Substitutions in a minibinder against ketohydroxyglutarate aldolase

Our target was ketohydroxyglutarate aldolase from Accumulibacter sp., or possibly one domain of it, with this sequence: MDEAQVQSVIVTIDDAHLADIQSVAHRLGAAGLQVSRVMSTIGIIAGRAPASSIAHLKAVRGVLEIEADREMHAFGGAE

The site was a patch of strands and loops that mixed hydrophobic and charged side chains. We started from an 80-residue minibinder: QNSVSLSFRTKREVIPRIRERLREAGERAGDPEGAERFIRVITRRFPRGLPLAIVDFIVSKVLENPERIAAIRRLFFPDQ

Backbone model:
């Protein structure tokens, strides 16, 4: 379902799944996250997802929190 | 980028992990004091949170080169 806005998001992985972060990243991808970067040593997955998918992504096993990174476009090259 | 300061919730989880990884890297390199100084410098420089670019820098450059923690600190954070 192609919703209106695609957001850059930061996904924080809980401690129990740090060793399994690649599996979490795979499940997030299957749930609609376009993974841009996996920082496995600190448990961060950065990516893009439709705003309508955020609730679904939060339900993925191993996800502690998802935060929108809303201003990345406005300051990507200009600032 | 400019808005990419981690949220307060993420800061509670990520910053302790960064500190732990820096301490582990210092021990592995035989320079635990260098690691502690790096932690103190980034805490002072970014008191309200680490921008994602700084997190990425720490992960990709500092943690991958633990023997150079003190040198990297002096080069990129010369306020010490």
């Amino acid at each position: 379902m192609d919703e209106a806005q695609v957001q850059s998001v930061i996904v924080t992985i809980d401690d129990a799944h740090l060793a399994d972060i690649q599996s979490v990243a795979h499940r997030l991808g299957a749930a609609g996250l376009q993974v841009s970067r996996v920082m496995s040593t600190i448990g961060i997955i950065a990516g893009r997802a439709p705003a309508s998918s955020i609730a679904h992504l939060k339900a993925v096993r191993g996800v502690l929190e998802i935060e929108a990174d809303r201003e990345m476009h406005a300051f990507g090259g200009a600032e | 980028q400019n808005s990419v300061s981690l949220s307060f919730r993420t800061k509670r989880e990520v910053i302790p992990r960064i500190r732990e990884r820096l301490r582990e890297a210092g021990e592995r390199a035989g320079d635990p004091e260098g690691a502690e100084r790096f932690i103190r410098v980034i805490t002072r420089r970014f008191p309200r949170g680490l921008p994602l670019a700084i997190v990425d820098f720490i992960v990709s450059k500092v943690l991958e080169n633990p023997e150079r923690i003190a040198a990297i600190r002096r080069l990129f954070f010369p306020d010490q």

All structures and binding effects were computed rather than measured, and could be mistaken. A script made each variant from the best design so far, which I will call the reference.

The first variant combined Pro51Ser and Gln80Asp, and the bottom line was greatly improved predicted binding. Neither loop position had a steady target contact before or after, so the cause was unclear. The binder shifted, bringing its Glu13, Leu52 and Ala53 against target Thr12, Ile42 and Arg37, respectively, while its Asp56 gave up a salt bridge to that arginine. This became the reference.

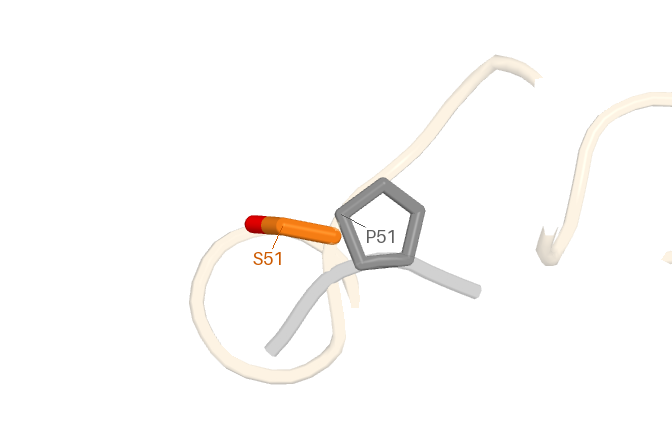
Pro51Ser is shown with the old binder overlaid on the new pose, old side chain gray and new orange; target residues, elsewhere blue, are too distant to appear. Dashes in these pictures mark polar contacts in a single prediction; the text counts only contacts that most of the models share.

For Val4Ala, Arg21Asn, Val59Ala and Leu63Val, the computed effect on complex formation was negligible. Asn21 preserved the arginine's hydrogen bond to the backbone of target Thr41. The smaller side chains at 59 and 63 drew back from that threonine at little apparent cost. The reference stayed.

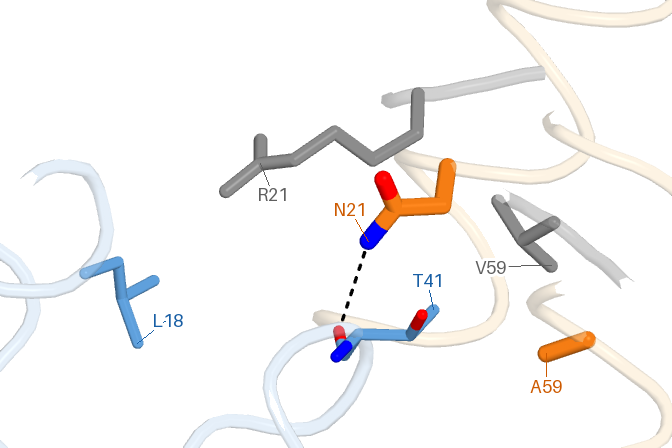
Arg21Asn and Val59Ala are shown with target Leu18 and Thr41.

With Asn2Ile, Leu6Ala, Arg9Thr and Asp56Asn in place, predicted engagement was far worse than for the reference. The binder moved, Ala6 lost the leucine's contact with target Glu67, and Asn56 lacked the aspartate's hydrogen bonds to the backbone of target Thr41 and Ile42. A carboxylate may suit those backbone amides better, though this substitution was not isolated.

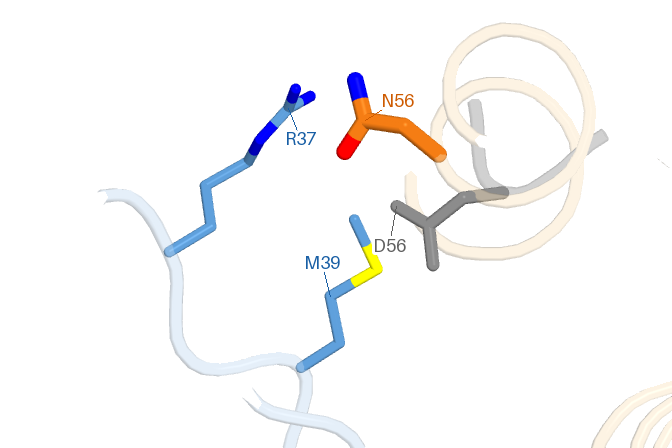
Asp56Asn is shown with target Arg37 and Met39, the old binder overlaid on the new pose.

With Gln1Met, Leu6Arg, Arg9Leu and Ile18Ala, the binder was predicted to hold the target far less firmly. Its Leu6 and Arg9 had lain by target Glu67, and its Ile18 had grazed target Ile42. The variant could not be placed reliably, leaving no new contacts to explain the loss.

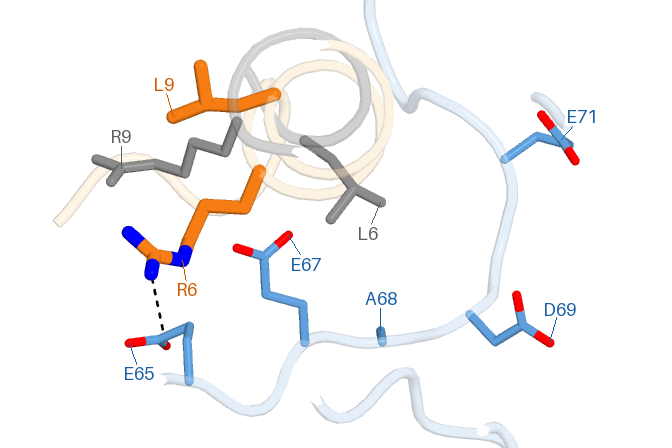
Leu6Arg and Arg9Leu are shown with target Glu65, Glu67, Asp69 and Glu71.

Were the binder to take on Pro47Glu, Glu67Gly, Ile69Phe and Pro78Arg, the expected result would be a large loss of binding. None of these positions touched the target steadily, and binder Arg9 even gained a salt bridge to target Glu67. The contacts offered no explanation; perhaps the binder's own fold suffered.

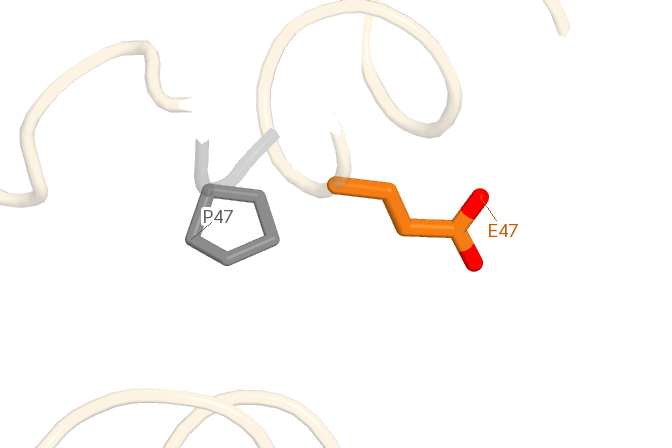
Pro47Glu is shown with the old binder overlaid on the new pose and no target residue in range.

The Pro16Arg variant seemed, in the model, to bind more strongly than the reference. Where proline had made no lasting contact, arginine reached from helix 1 to form a salt bridge with target Asp15. The binder also shifted, setting its Leu6 against target Ile10 and hydrogen bonding its Ser7 to target Glu67. The new charge pair plausibly helped, and this became the reference.

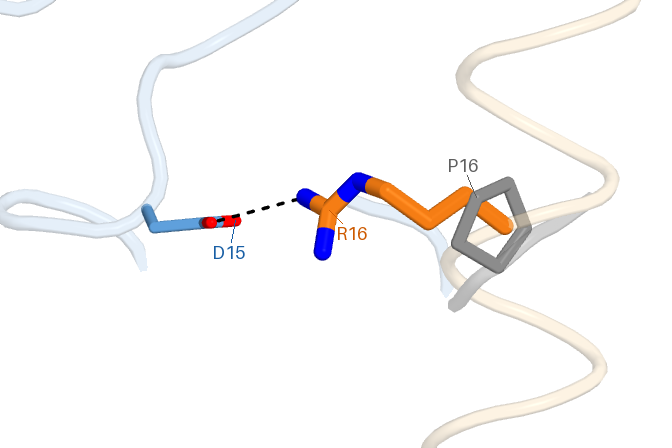
Pro16Arg is shown with target Asp15.

The bottom line on Arg21Asn alone was essentially unchanged predicted binding. Once again, the hydrogen bond to the backbone of target Thr41 survived, suggesting that it needed neither arginine's length nor its charge. The substitution was not kept.

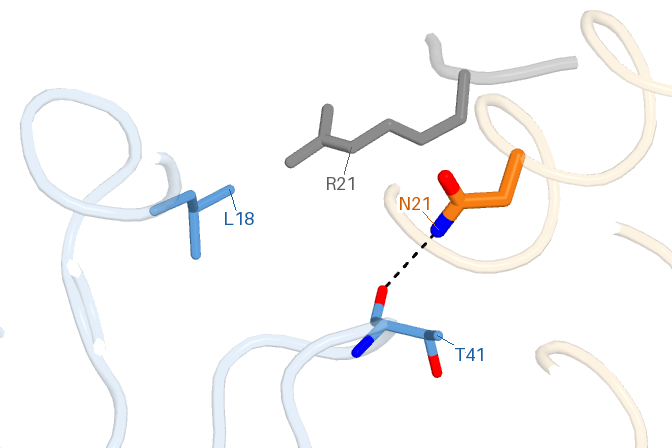
Arg21Asn is shown with target Leu18 and Thr41.

Asp56Glu, in helix 3, made no real difference to predicted complex formation. Glutamate retained the hydrogen bonds to the backbone of target Thr41 and Ile42 and also reached that of Ser40. This target loop apparently accepted a carboxylate at either length. The reference kept its aspartate.

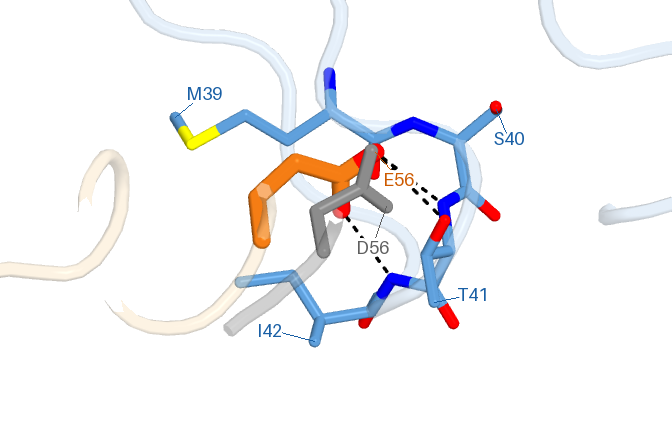
Asp56Glu is shown with target Met39, Ser40, Thr41 and Ile42.

With Arg17Met, Arg21Lys, Leu52Tyr and Ala53Glu in place, modelled engagement was far worse. Binder Arg17, in helix 1, had paired with target Asp15 and hydrogen bonded to the backbone of target Ile13, Ile42 and Gly43. Methionine merely rested against Ile42. In the shifted complex, binder Tyr52 reached target Ile44 and binder Glu53 paired with target Arg37, but I suspect the lost arginine network outweighed both.

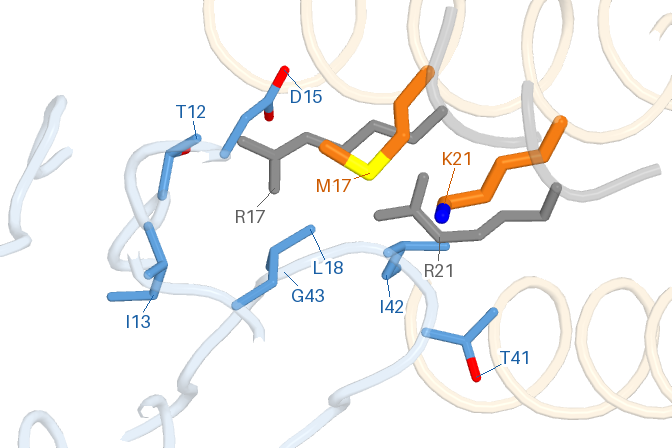
Arg17Met and Arg21Lys are shown with target Ile13, Asp15, Thr41, Ile42 and Gly43.

With Val4Tyr, Leu6Tyr, Thr10Tyr and Arg17Trp, the binder's predicted hold was far weaker, and no dependable arrangement emerged. In the reference, its Val4 and Leu6 had lain against target Ile10, and its Thr10 had hydrogen bonded to target Glu67. The aromatic rings may have crowded the site, and tryptophan could hardly reproduce arginine's polar contacts.

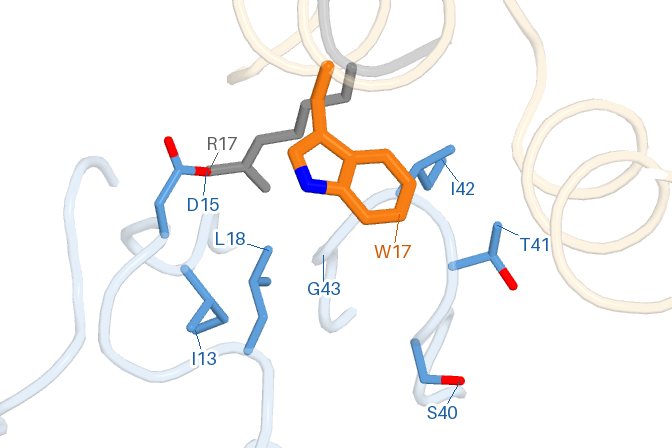
Arg17Trp is shown with target Ile13, Asp15, Ile42 and Gly43, the variant overlaid on the earlier pose.

When the binder took on Val4Lys, Glu13Ile, Glu20Arg and Arg21Asn, the result was an improvement in predicted binding. Binder Glu13 had sat near the like-charged target Asp15, whereas isoleucine settled against target Thr12. Further along helix 1, Arg20 brushed target Asp15 and Leu18. Binder Lys4 lost the valine's contacts, and Asn21 kept its hydrogen bond. Relief of charge repulsion was a plausible cause, though no single substitution could be credited. All four entered the reference.

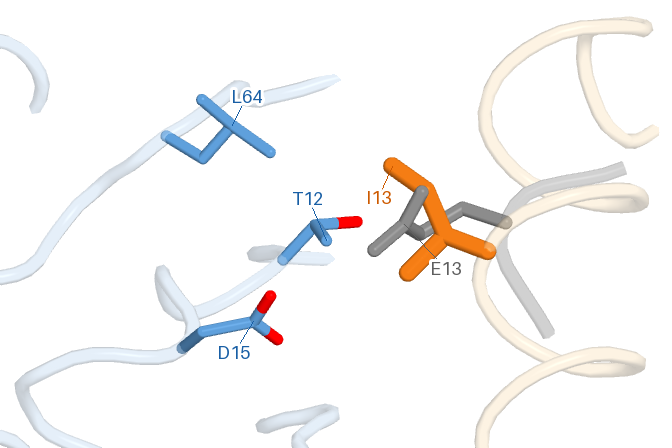
Glu13Ile is shown with target Thr12, Asp15 and Leu64.

For Arg17Lys and Ser60Tyr, the computed consequence for complex formation was a large loss. Lysine kept the salt bridge to target Asp15 but lost the hydrogen bond to target Gly43 and the contact with Leu18. Binder Tyr60 bonded to the backbone of target Val38, the binder moved, and its Asn21 let go of target Thr41. Charge alone may not have sufficed at 17, although the tyrosine could also have been responsible.

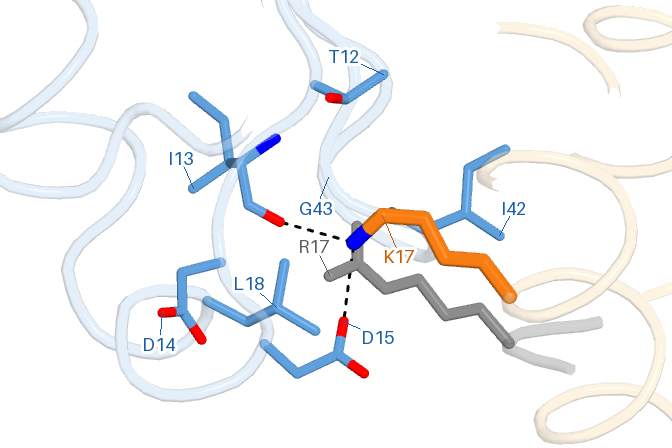
Arg17Lys is shown with target Ile13, Asp15, Leu18, Ile42 and Gly43.

With Gln1Arg, Arg17Ile, Ala53Leu and Leu63His in place, the target was engaged far less well in the model. Of Arg17's contacts, isoleucine retained only the packing against target Ile42. Binder Arg20 picked up a salt bridge to target Asp15, which apparently could not make up for the missing backbone hydrogen bonds.

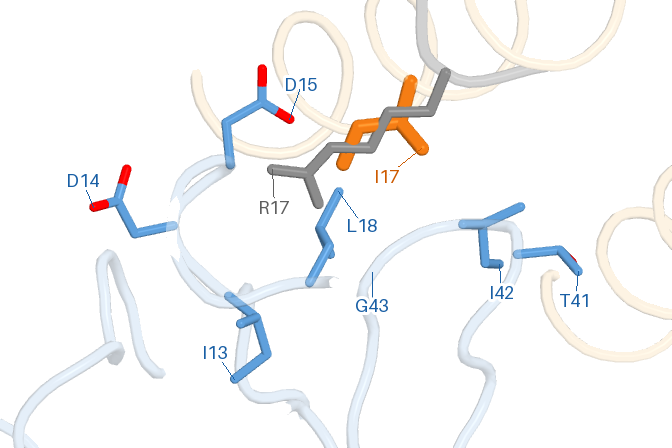
Arg17Ile is shown with target Ile13, Asp15, Ile42 and Gly43.

With Ala53Met, the binder was predicted to hold the target about as firmly as before. Both side chains leaned from helix 3 against target Arg37, so the extra bulk found no new partner. The reference was unchanged.

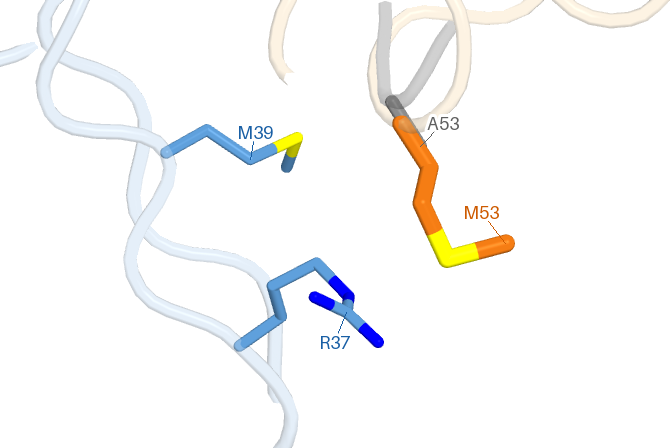
Ala53Met is shown with target Arg37 and Met39.

Were the binder to adopt Arg17Thr and Ala53Gln, we would expect a large loss of binding. Gln53 met target Arg37 just as alanine had. Thr17 touched target Ile42 but made none of arginine's polar contacts, probably being too short, and was the likelier cause.

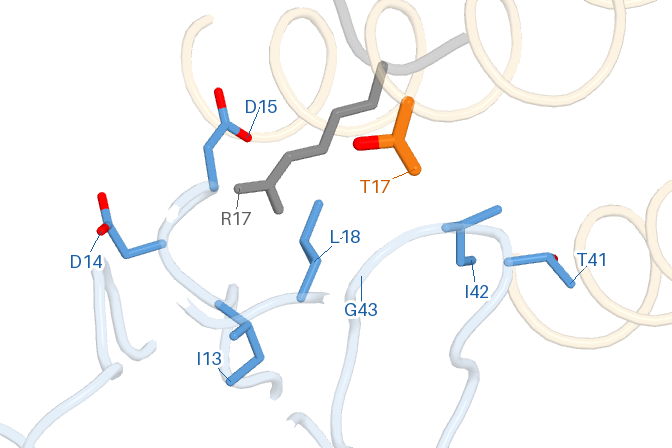
Arg17Thr is shown with target Ile13, Asp15, Ile42 and Gly43.

The variant with Gln1Tyr, Arg17Asn, Arg20Leu and Ser60Thr appeared, by prediction, to bind far less strongly than the reference. Asn17 kept a hydrogen bond to the backbone of target Ile42 but lost the links to target Ile13, Gly43 and Asp15, and binder Leu20 made no steady contact. Wider packing by binder Tyr1, across target Ile10, Met39 and Ala46, evidently did not compensate.

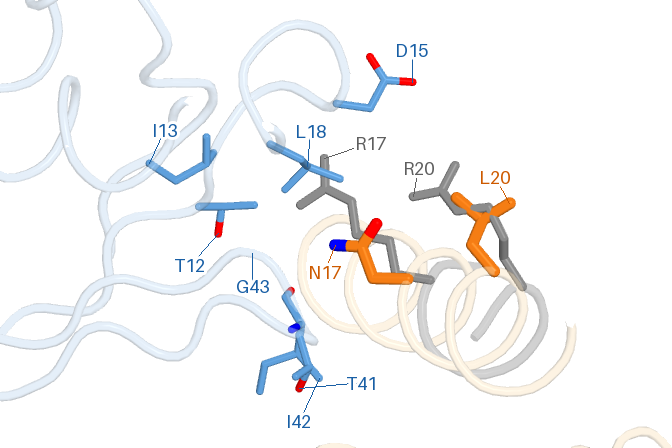
Arg17Asn and Arg20Leu are shown with target Ile13, Asp15, Leu18, Ile42 and Gly43.

The best design therefore carried Val4Lys, Glu13Ile, Pro16Arg, Glu20Arg, Arg21Asn, Pro51Ser and Gln80Asp. It had a confidently modelled interface and was predicted to bind far better than the starting design. Here is its sequence: QNSKSLSFRTKRIVIRRIRRNLREAGERAGDPEGAERFIRVITRRFPRGLSLAIVDFIVSKVLENPERIAAIRRLFFPDD

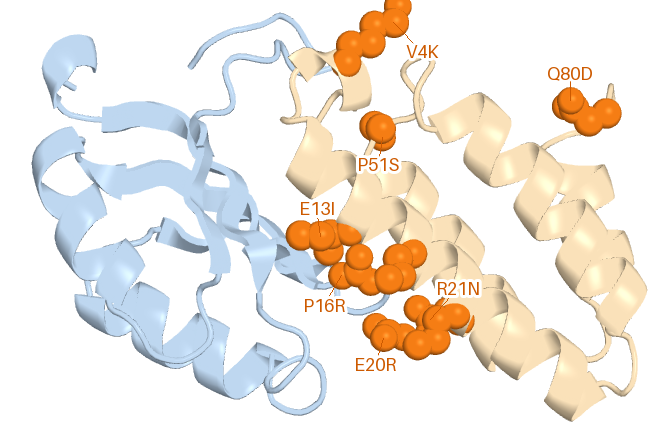
The final complex is shown with the target pale blue, the binder pale orange and the substituted side chains as orange spheres.

So what did this target want from a binder? Above all, the predictions favored arginine at binder position 17, pairing with target Asp15 while donating hydrogen bonds to the target backbone. Every variant that replaced it fared far worse, although each carried other substitutions too. They also favored a carboxylate at binder position 56 for the loop around target Thr41, and a hydrogen bond donor, arginine or asparagine, at 21. Hydrophobic binder residues Leu6, Ile13, Val14 and Leu52 covered target Ile10, Thr12, Met39, Ile42 and Ile44, while binder Ser7, Arg9 and Thr10 supplied polar partners for target Glu65 and Glu67.

Near target Asp15, the predictions leaned toward basic or neutral side chains over acidic ones. Binder Arg16 helped on its own, though its salt bridge was not among the final contacts. Extra bulk at binder position 53 brought no predicted benefit. The things to avoid, as far as the grouped substitutions could tell us, were neutralizing Asp56, loading the binder's N-terminal stretch with aromatic rings, and trading Arg17's network for contacts elsewhere.